Scientist: The target is a bacterial xylulose 5-phosphate/fructose 6-phosphate phosphoketolase C-terminal domain-containing protein.

Target sequence: MDEAVDHCTRGIGIWNFTSNDQNIEPDVVMACSGDVPTLETLAALSILREHLPEIKIRVVNVVDLFKLQKSTEYSHGLTDKDYDALFTTNKPVVFAFHGYPWLVHRLTYNRANNTGMHVRGYKEEGIITTSFDMTVLNEMDRFHLVMDIIDRLPSNGSKGVYLKQQMMDKLIEHKHYIYTNGKDMPEISQWKWSEKPYIE

Starting minibinder sequence: SREERLRRELVEKIREALKEFLKTLSERERERFMRKVDRLLEEFFNSDNQSALKEEFFHYMGMQIGDEDILDELLDLFFEYMNAMS

Backbone model:
């Protein structure tokens, strides 16, 4: 997360330290905007790296959401060339966004890859619960994001099926934990990104 | 100043775009809604981080208004304003 600070000036970009597409075409793009969606995206990425390491994932972090608008409609918006270099023209994109999903769709609907854009965002429930449980209710948590990624890729065989079941089991486990304890599981609330795997 | 004029024009256009939606609300609901809208716009005009305030504005509007044509018009008004300011 700290290594993304320089990126704030540009407003949008690929996070190379988390991406494993190795400057080739990814299988899927994971995009994120906002503190909570970014944390959940990184946590989902960590799970995918551990269980499905063969998937090539590009991570795009968006600080200035309105750069997603075409440069022909907004003078500071991305050209199609720059946009497609981030989001590809034909690969699935799972975008975790702390806001109303319509906004992302409206900003991106005229792009080549509009049909590949899949947004998880805020649905407002009006109930009181823990912070992570609210994220789960919006289906923007790390476990739903993992399942979303698996569903949008070609079959991953039994590994994909088992991982989705593990994610569902984690959601059940967390729900029981908050029932008993009134707070999020420490394993979830205290999770931090580790850069270890690629430098070994 | 030019900036003050552009801000007034944006506010007026937003109010006009919301006119038909506002007719669906009770007087109390309309007053509450417009107080929030005015506060969000004031924060947007006075903030060093206008991107975050635009996101907050459209989050609130998306939760309150089910008509995507209105939301689309509001977004176009913001782009018109931002292009004029650049």
């Amino acid at each position: 997360m700290d290594e993304a600070v320089d990126h704030c000036t540009r407003g949008i970009g690929i996070w190379n330290f988390t991406s494993n597409d190795q400057n080739i075409e990814p299988d899927v793009v994971m995009a994120c905007s906002g503190d909570v969606p970014t944390l959940e995206t990184l946590a989902a990425l960590s799970i995918l790296r551990e269980h499905l390491p063969e998937i090539k994932i590009r991570v795009v972090n968006v600080v200035d959401l309105f750069k997603l608008q075409k440069s022909t409609e907004y003078s500071h918006g991305l050209t199609d060339k720059d946009y497609d270099a981030l989001f590809t023209t034909n690969k699935p994109v799972v975008f975790a966004f702390h806001g109303y999903p319509w906004l992302v769709h409206r900003l991106t609907y005229n792009r080549a890859n509009n049909t590949g854009m899949h947004v998880r965002g805020y649905k407002e429930e009006g109930i009181i619960t823990t912070s992570f449980d609210m994220t789960v209710l919006n289906e923007m948590d790390r476990f739903h994001l993992v399942m979303d990624i698996i569903d949008r890729l070609p079959s991953n065989g039994s590994k994909g099926v088992y991982l989705k079941q593990q994610m569902m089991d984690k959601l059940i486990e967390h729900k029981h934990y908050i029932y008993t304890n009134g707070k999020d599981m420490p394993e979830i609330s205290q999770w931090k990104w580790s850069e270890k795997p690629y430098i070994e | 100043s030019r900036e003050e004029r552009l801000r007034r024009e944006l506010v007026e256009k937003i109010r006009e775009a919301l006119k038909e939606f506002l007719k669906t609300l009770s007087e109390r609901e309309r007053e509450r809604f417009m107080r929030k809208v005015d506060r969000l716009l004031e924060e947007f005009f006075n903030s060093d981080n206008q991107s975050a305030l635009k996101e907050e504005f459209f989050h609130y509007m998306g939760m309150q208004i089910g008509d995507e044509d209105i939301l689309d018009e509001l977004l176009d008004l913001f782009f018109e304003y931002m292009n004029a300011m650049s």

Colleague: Every structure and binding outcome discussed here comes from computational prediction rather than measurement.

Scientist: The first trial makes K54R+F79W, in helices 3 and 4 of the binder. What happens?

Colleague: It ranks far worse than the starting design. Originally, binder Lys54 rests on target Phe66, while Phe79 nestles among target Phe66, Gln69, Tyr74 and Leu107. The variant cannot be placed reliably on the target. The bulkier tryptophan may not fit, but either mutation could be responsible.

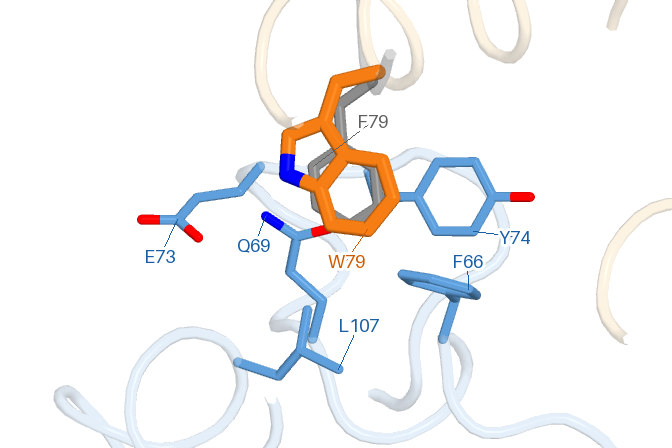
F79W, with the old side chain in gray, the new one in orange, and target Phe66, Gln69, Glu73, Tyr74 and Leu107 in blue. Here and below, any dashes link polar atoms that lie close in one sampled model; the description keeps to bonds found in a majority of the models.

Scientist: What about D69E, in helix 4?

Colleague: Predicted binding is essentially unchanged, so the starting design remains the parent sequence. Neither acid makes a lasting contact with the target. Binder Ser51 gains packing against target Asp64, with no evident benefit.

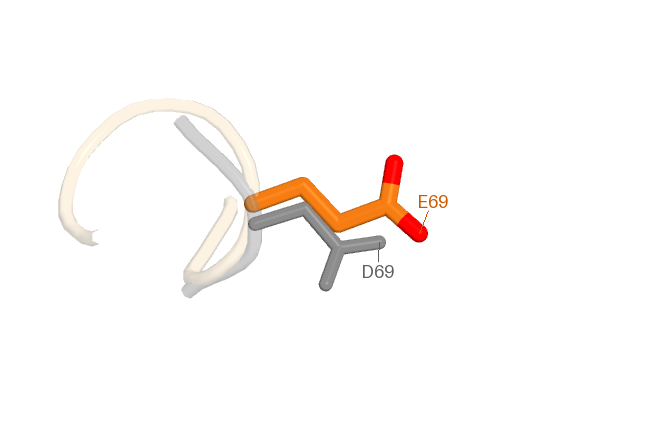
D69E, with no target residue near enough to draw.

Scientist: How does K54E+F58K, both in helix 3, fare?

Colleague: It is a far poorer predicted binder. Binder Lys54 and Phe58 both lean on target Phe66 in the parent sequence, and no dependable binding arrangement emerges without them. Trading an aromatic ring for a charge beside a hydrophobic surface is probably costly, as is bringing an acid near target Asp64.

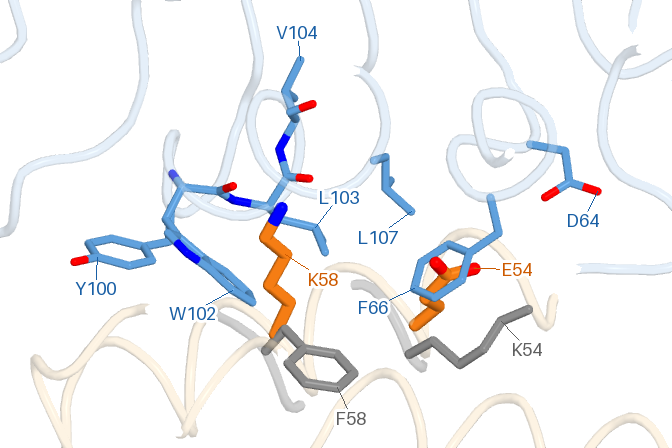
K54E+F58K laid onto the earlier design's pose, with target residues including Asp64, Phe66, Trp102 and Leu103.

Scientist: And S51L+D76I, in helices 3 and 4?

Colleague: That pair is expected to reduce affinity sharply. Binder Ser51 normally hydrogen-bonds to target Asp64, and Asp76 forms a salt bridge with target Arg106. Hydrocarbon side chains can do neither, which may explain why the variant's placement is uncertain.

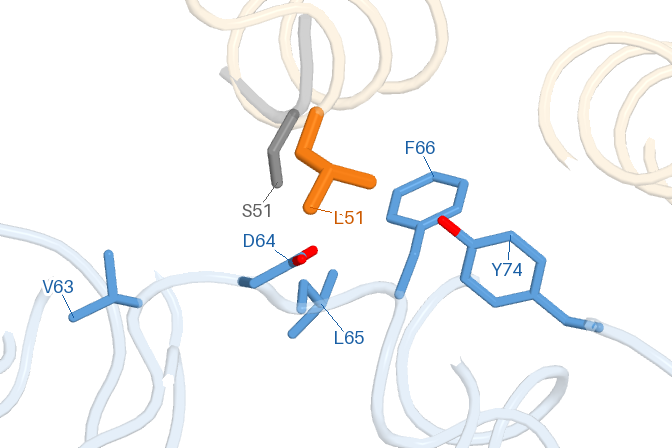
S51L superimposed on the earlier design's pose, near target Asp64, Leu65 and Phe66.

Scientist: What does the charge reversal E9R do in helix 1?

Colleague: It scores above the parent sequence and takes its place. Neither residue at position 9 steadily touches the target. Elsewhere, binder Ser51 gains packing on target Asp64 and a hydrogen bond to the backbone of target Leu65. That bond may help, though the contacts don't explain how the mutation brings it about.

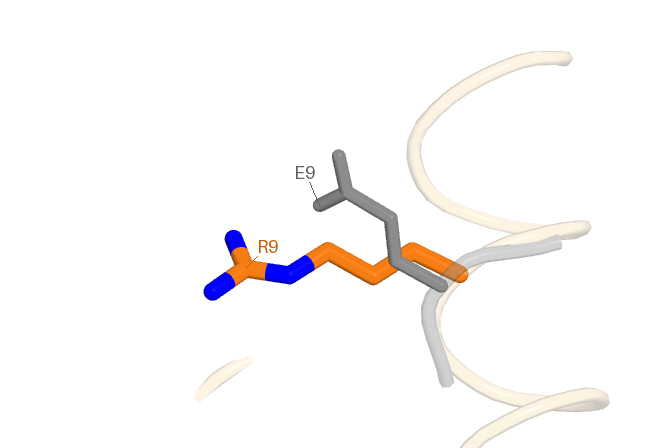
E9R, with no target residue close enough to show.

Scientist: Does F21M+D69A, in helices 1 and 4, change anything?

Colleague: It ranks about level with the parent sequence and is not kept. Neither position holds a contact with the target before or after, which is consistent with their tolerance here.

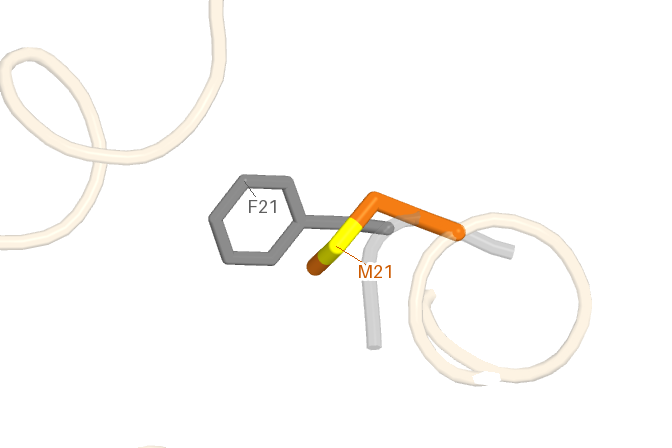
F21M, with no target residue within drawing range.

Scientist: How about T24V+L53S, in helices 1 and 3?

Colleague: This is a better predicted binder, and both mutations join E9R in the parent sequence. Position 24 loses a hydroxyl, while position 53 becomes smaller and polar. Neither engages the target steadily in either form, so the contacts leave the gain unexplained, and neither mutation can take sole credit.

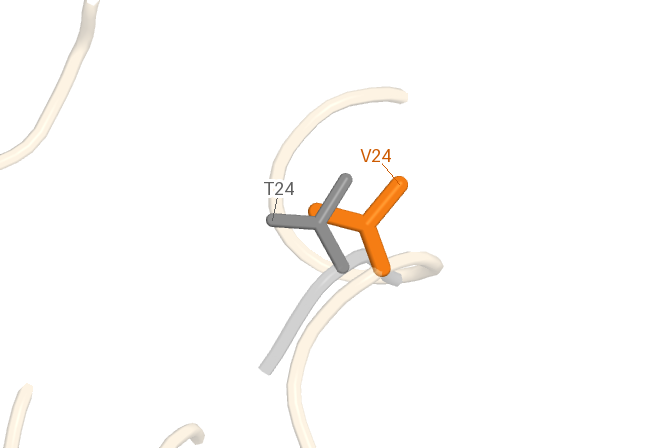
T24V, with no target residue nearby to display.

Scientist: What comes of E55I+F58Y, in helix 3?

Colleague: The pair is predicted to weaken binding greatly. Binder Ile55 keeps the contact Glu55 makes with target Leu65 and adds target Phe97. Binder Phe58, which by now lies against target Trp102, shifts to target Leu103 as a tyrosine. Trp102 also loses its hydrogen bond with binder Asp72 and its packing with binder Leu75. Loosening the hold on that tryptophan plausibly outweighs the added hydrophobic contact.

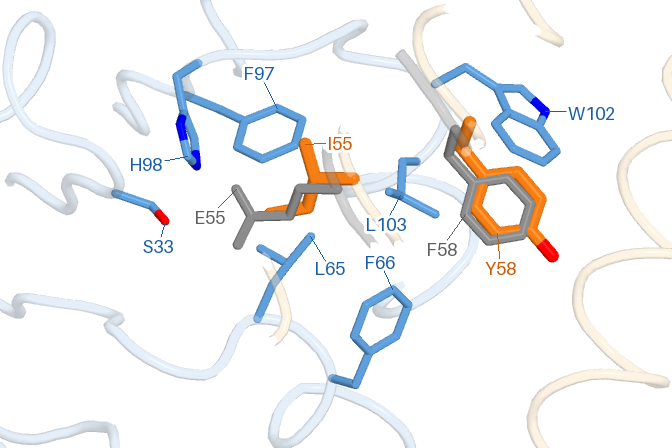
E55I+F58Y, with target residues including Leu65, Phe97, Trp102 and Leu103.

Scientist: And D72I+D76Q, a turn apart in helix 4?

Colleague: It scores far below the parent sequence. Both binder aspartates form salt bridges with target Arg106, and Asp72 also hydrogen-bonds to target Trp102. With neutral replacements, no trustworthy pose is found. This suggests that the arginine needs a negative partner, although the trial doesn't separate the two acids.

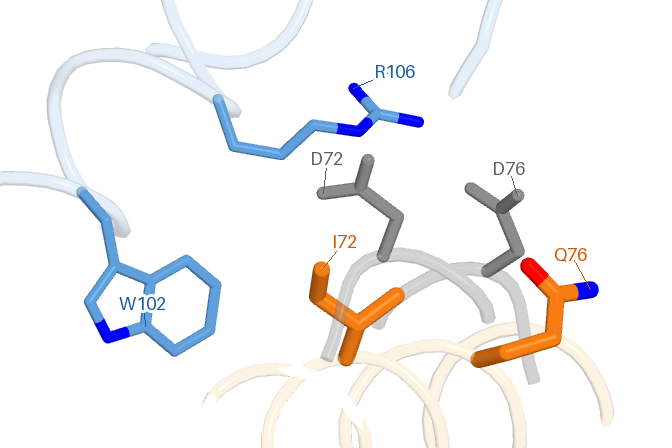
D72I+D76Q beside target Trp102 and Arg106.

Scientist: What does F79M do on its own, in helix 4?

Colleague: A large drop in affinity is expected. Where binder Phe79 reaches target Phe66, Gln69, Tyr74 and Leu107, methionine retains only Gln69. Binder Leu75 also loses target Phe66, and Ser51 switches its hydrogen bond from target Leu65 to Asp64. A flexible hydrophobic chain apparently cannot fill this site as a broad, flat ring does.

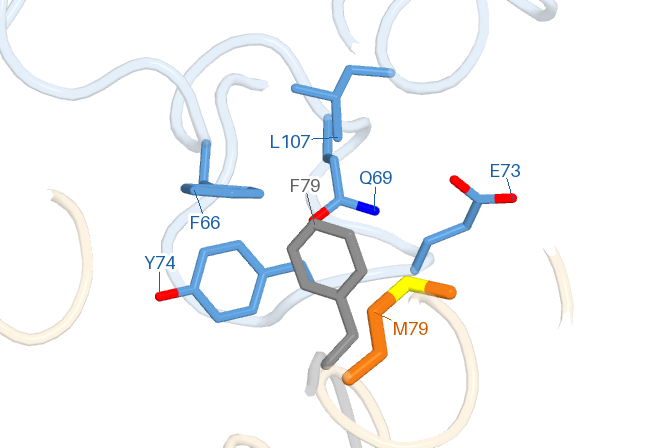
F79M among target Phe66, Gln69, Glu73, Tyr74 and Leu107.

Scientist: Where does S51T+L71N, in helices 3 and 4, land?

Colleague: It ranks far worse, and the binder sits differently on the target. Thr51 loses the serine's contacts with target Asp64 and Leu65. Binder Leu71 lies against target Trp102, whereas Asn71 meets target Tyr100. Threonine's extra methyl may crowd its site, and a polar amide may cover the tryptophan poorly, but the changed pose makes blame hard to assign.

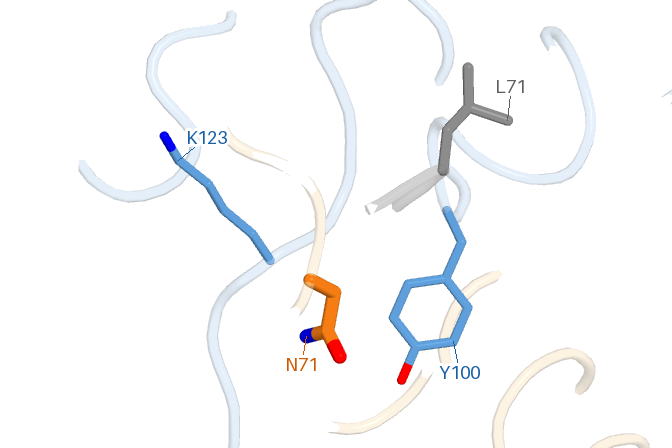
L71N near target Tyr100 and Lys123, with the old binder laid onto the new pose.

Scientist: What is the result of K54E+E55D, neighbors in helix 3?

Colleague: That makes a much poorer predicted binder. Glu54 still touches target Phe66, as lysine does, but puts a negative charge close to target Asp64, where repulsion is likely. The shorter Asp55 hardly reaches target Leu65. Binder Asp72 also loses its hydrogen bond to target Trp102, and Leu75 its packing on that ring.

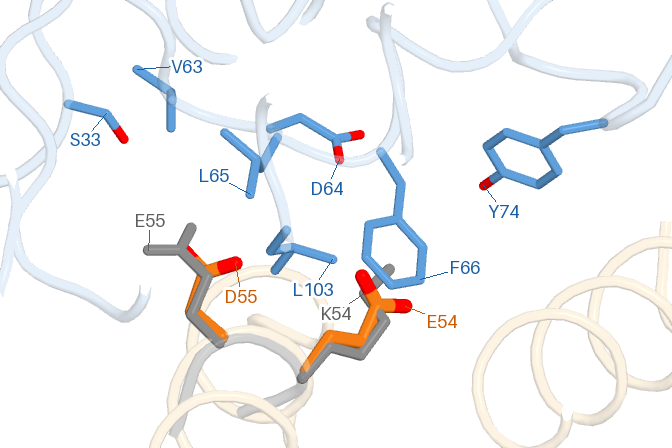
K54E+E55D, with target residues including Asp64, Leu65 and Phe66.

Scientist: L71I swaps one isomer for another in helix 4. How does it do?

Colleague: It is predicted to weaken binding substantially. Isoleucine still touches target Trp102, but binder Glu68 and Leu75 lose their packing on that ring, and Asp72 loses its hydrogen bond to it. New contacts, from binder Glu55 to target His98 and from Ser86 to target His76, don't compensate. Branching closer to the backbone probably disturbs how the helix fits around the tryptophan.

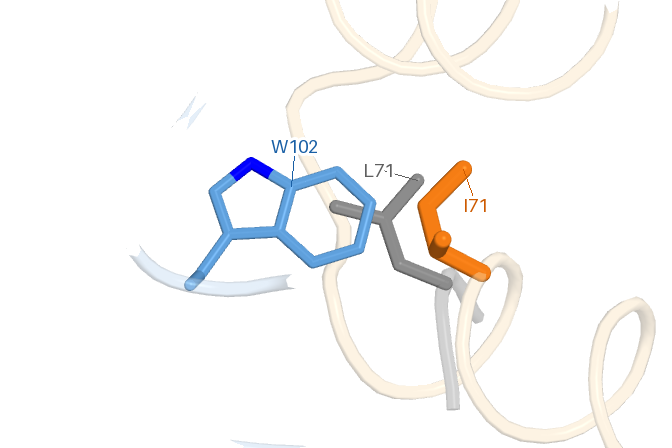
L71I next to target Trp102.

Scientist: What about K54R+E55M, in helix 3?

Colleague: It scores below the parent sequence. Met55 keeps target Leu65 and adds Phe66, but Arg54 loses the lysine's hold on Phe66. Binder Ser51 lets go of target Asp64 and Leu65, and binder Phe58 leaves target Trp102. These losses seem to outweigh new packing by binder Gln50 on target Cys8 and Met82 on target Phe66.

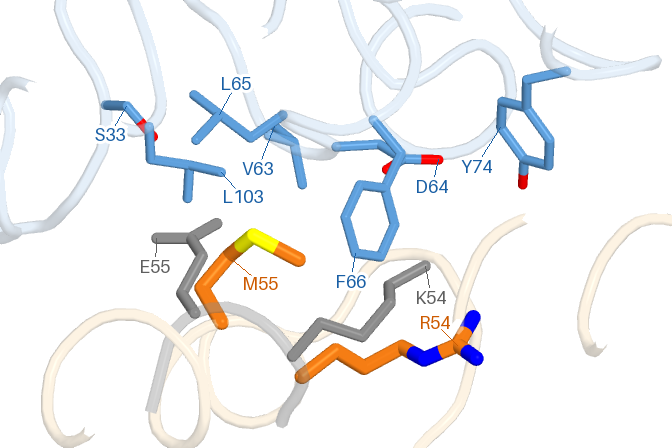
K54R+E55M, with target residues including Asp64, Leu65, Phe66 and Tyr74.

Scientist: E55D+E68D shortens an acid in each of helices 3 and 4. What follows?

Colleague: The pair is expected to reduce affinity. Asp55 still meets target Leu65, but Asp68 only grazes target Trp102, and binder Ser51 loses its bond to the Leu65 backbone. Gains elsewhere, including a salt bridge from binder Lys54 to target Asp64, fall short. With charge unchanged, glutamate's longer reach likely matters at one or both positions.

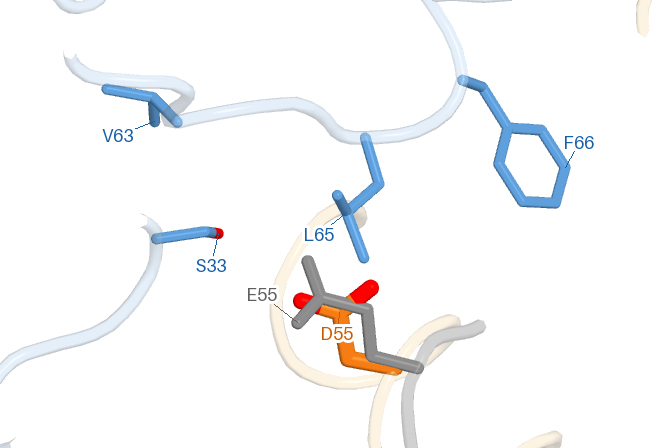
E55D near target Ser33, Val63, Leu65 and Phe66.

Scientist: And F79L+S86D, in helix 4 and the binder's tail?

Colleague: This variant ranks far worse. Leu79 keeps target Gln69 and Tyr74 but misses Phe66 and Leu107, while the hydrogen bond from position 86 moves from target Ser75 to His76. Among other shifts, binder Leu75 loses target Leu103, and Ser51 its bond to target Leu65. The resemblance to F79M points to the missing ring, though S86D may contribute.

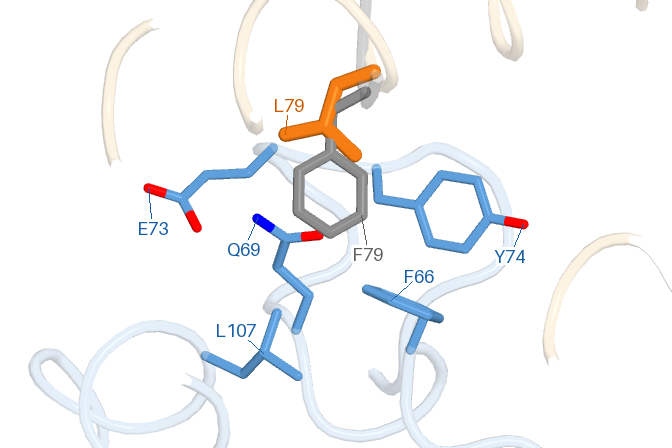
F79L among target Phe66, Gln69, Glu73, Tyr74 and Leu107.

Scientist: How does N49D+G62N, in a loop and helix 3, compare?

Colleague: It is predicted to strengthen binding and becomes the parent sequence. Position 49 has no stable target contact either way. Binder Gly62 scarcely brushes target Tyr100, whereas Asn62 settles against it. Binder His59 also gains Tyr100, and Glu55 hydrogen-bonds to target His98. A side chain at 62 plausibly fills the space glycine leaves, though its effect isn't isolated from N49D.

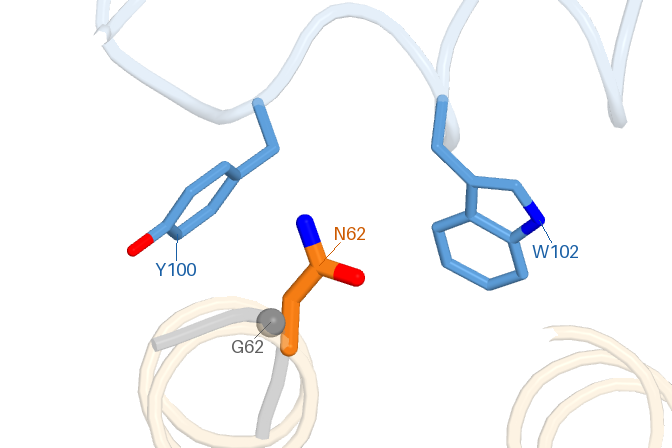
G62N beside target Tyr100 and Trp102.

Scientist: Which design is best overall?

Colleague: The one carrying E9R+T24V+N49D+L53S+G62N. It is a far better predicted binder than the starting design, and its interface is modelled with confidence.

Final sequence: SREERLRRRLVEKIREALKEFLKVLSERERERFMRKVDRLLEEFFNSDDQSASKEEFFHYMNMQIGDEDILDELLDLFFEYMNAMS

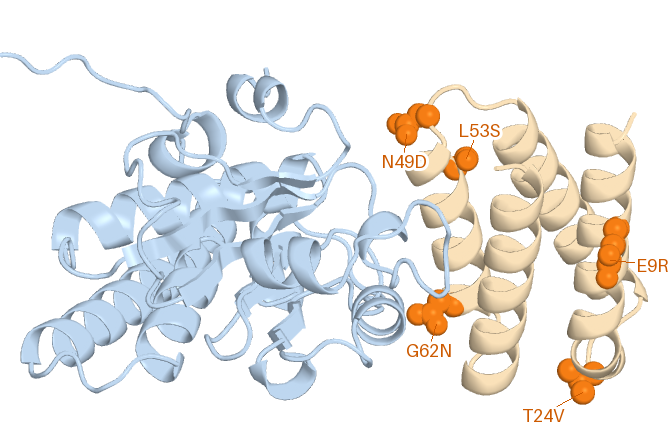
The final complex, with the target pale blue, the binder pale orange, and side chains that differ from the start as orange spheres.

Scientist: So what does this target want from a binder?

Colleague: The predictions favor a closely fitted hydrophobic center with polar contacts around it, carried by binder helices 3 and 4. They favor phenylalanine at 79 against target Phe66, Gln69, Tyr74 and Leu107, and leucine at 71 against target Trp102. Binder Phe58, Glu68, Asp72 and Leu75 also surround that tryptophan, and acids at 72 and 76 pair with target Arg106.

Along helix 3, they favor a small serine at 51 bonding to the target's Leu65 backbone, lysine at 54 on target Phe66, and glutamate at 55 reaching target Leu65 and His98. In the best design, binder His59, Asn62 and Met63 cover target Tyr100, while Met82, Asn83 and Ser86 hold the target's Glu73 to Ser75 stretch. Many of these preferences rest on paired mutations or on contacts alone.

The predictions argue against removing the ring at 79, changing the branching at 71, neutralizing the acids facing target Arg106, or placing an acid beside target Asp64. Even conservative swaps at the interface can be costly, whereas the predicted gains come from positions that start with little or no target contact.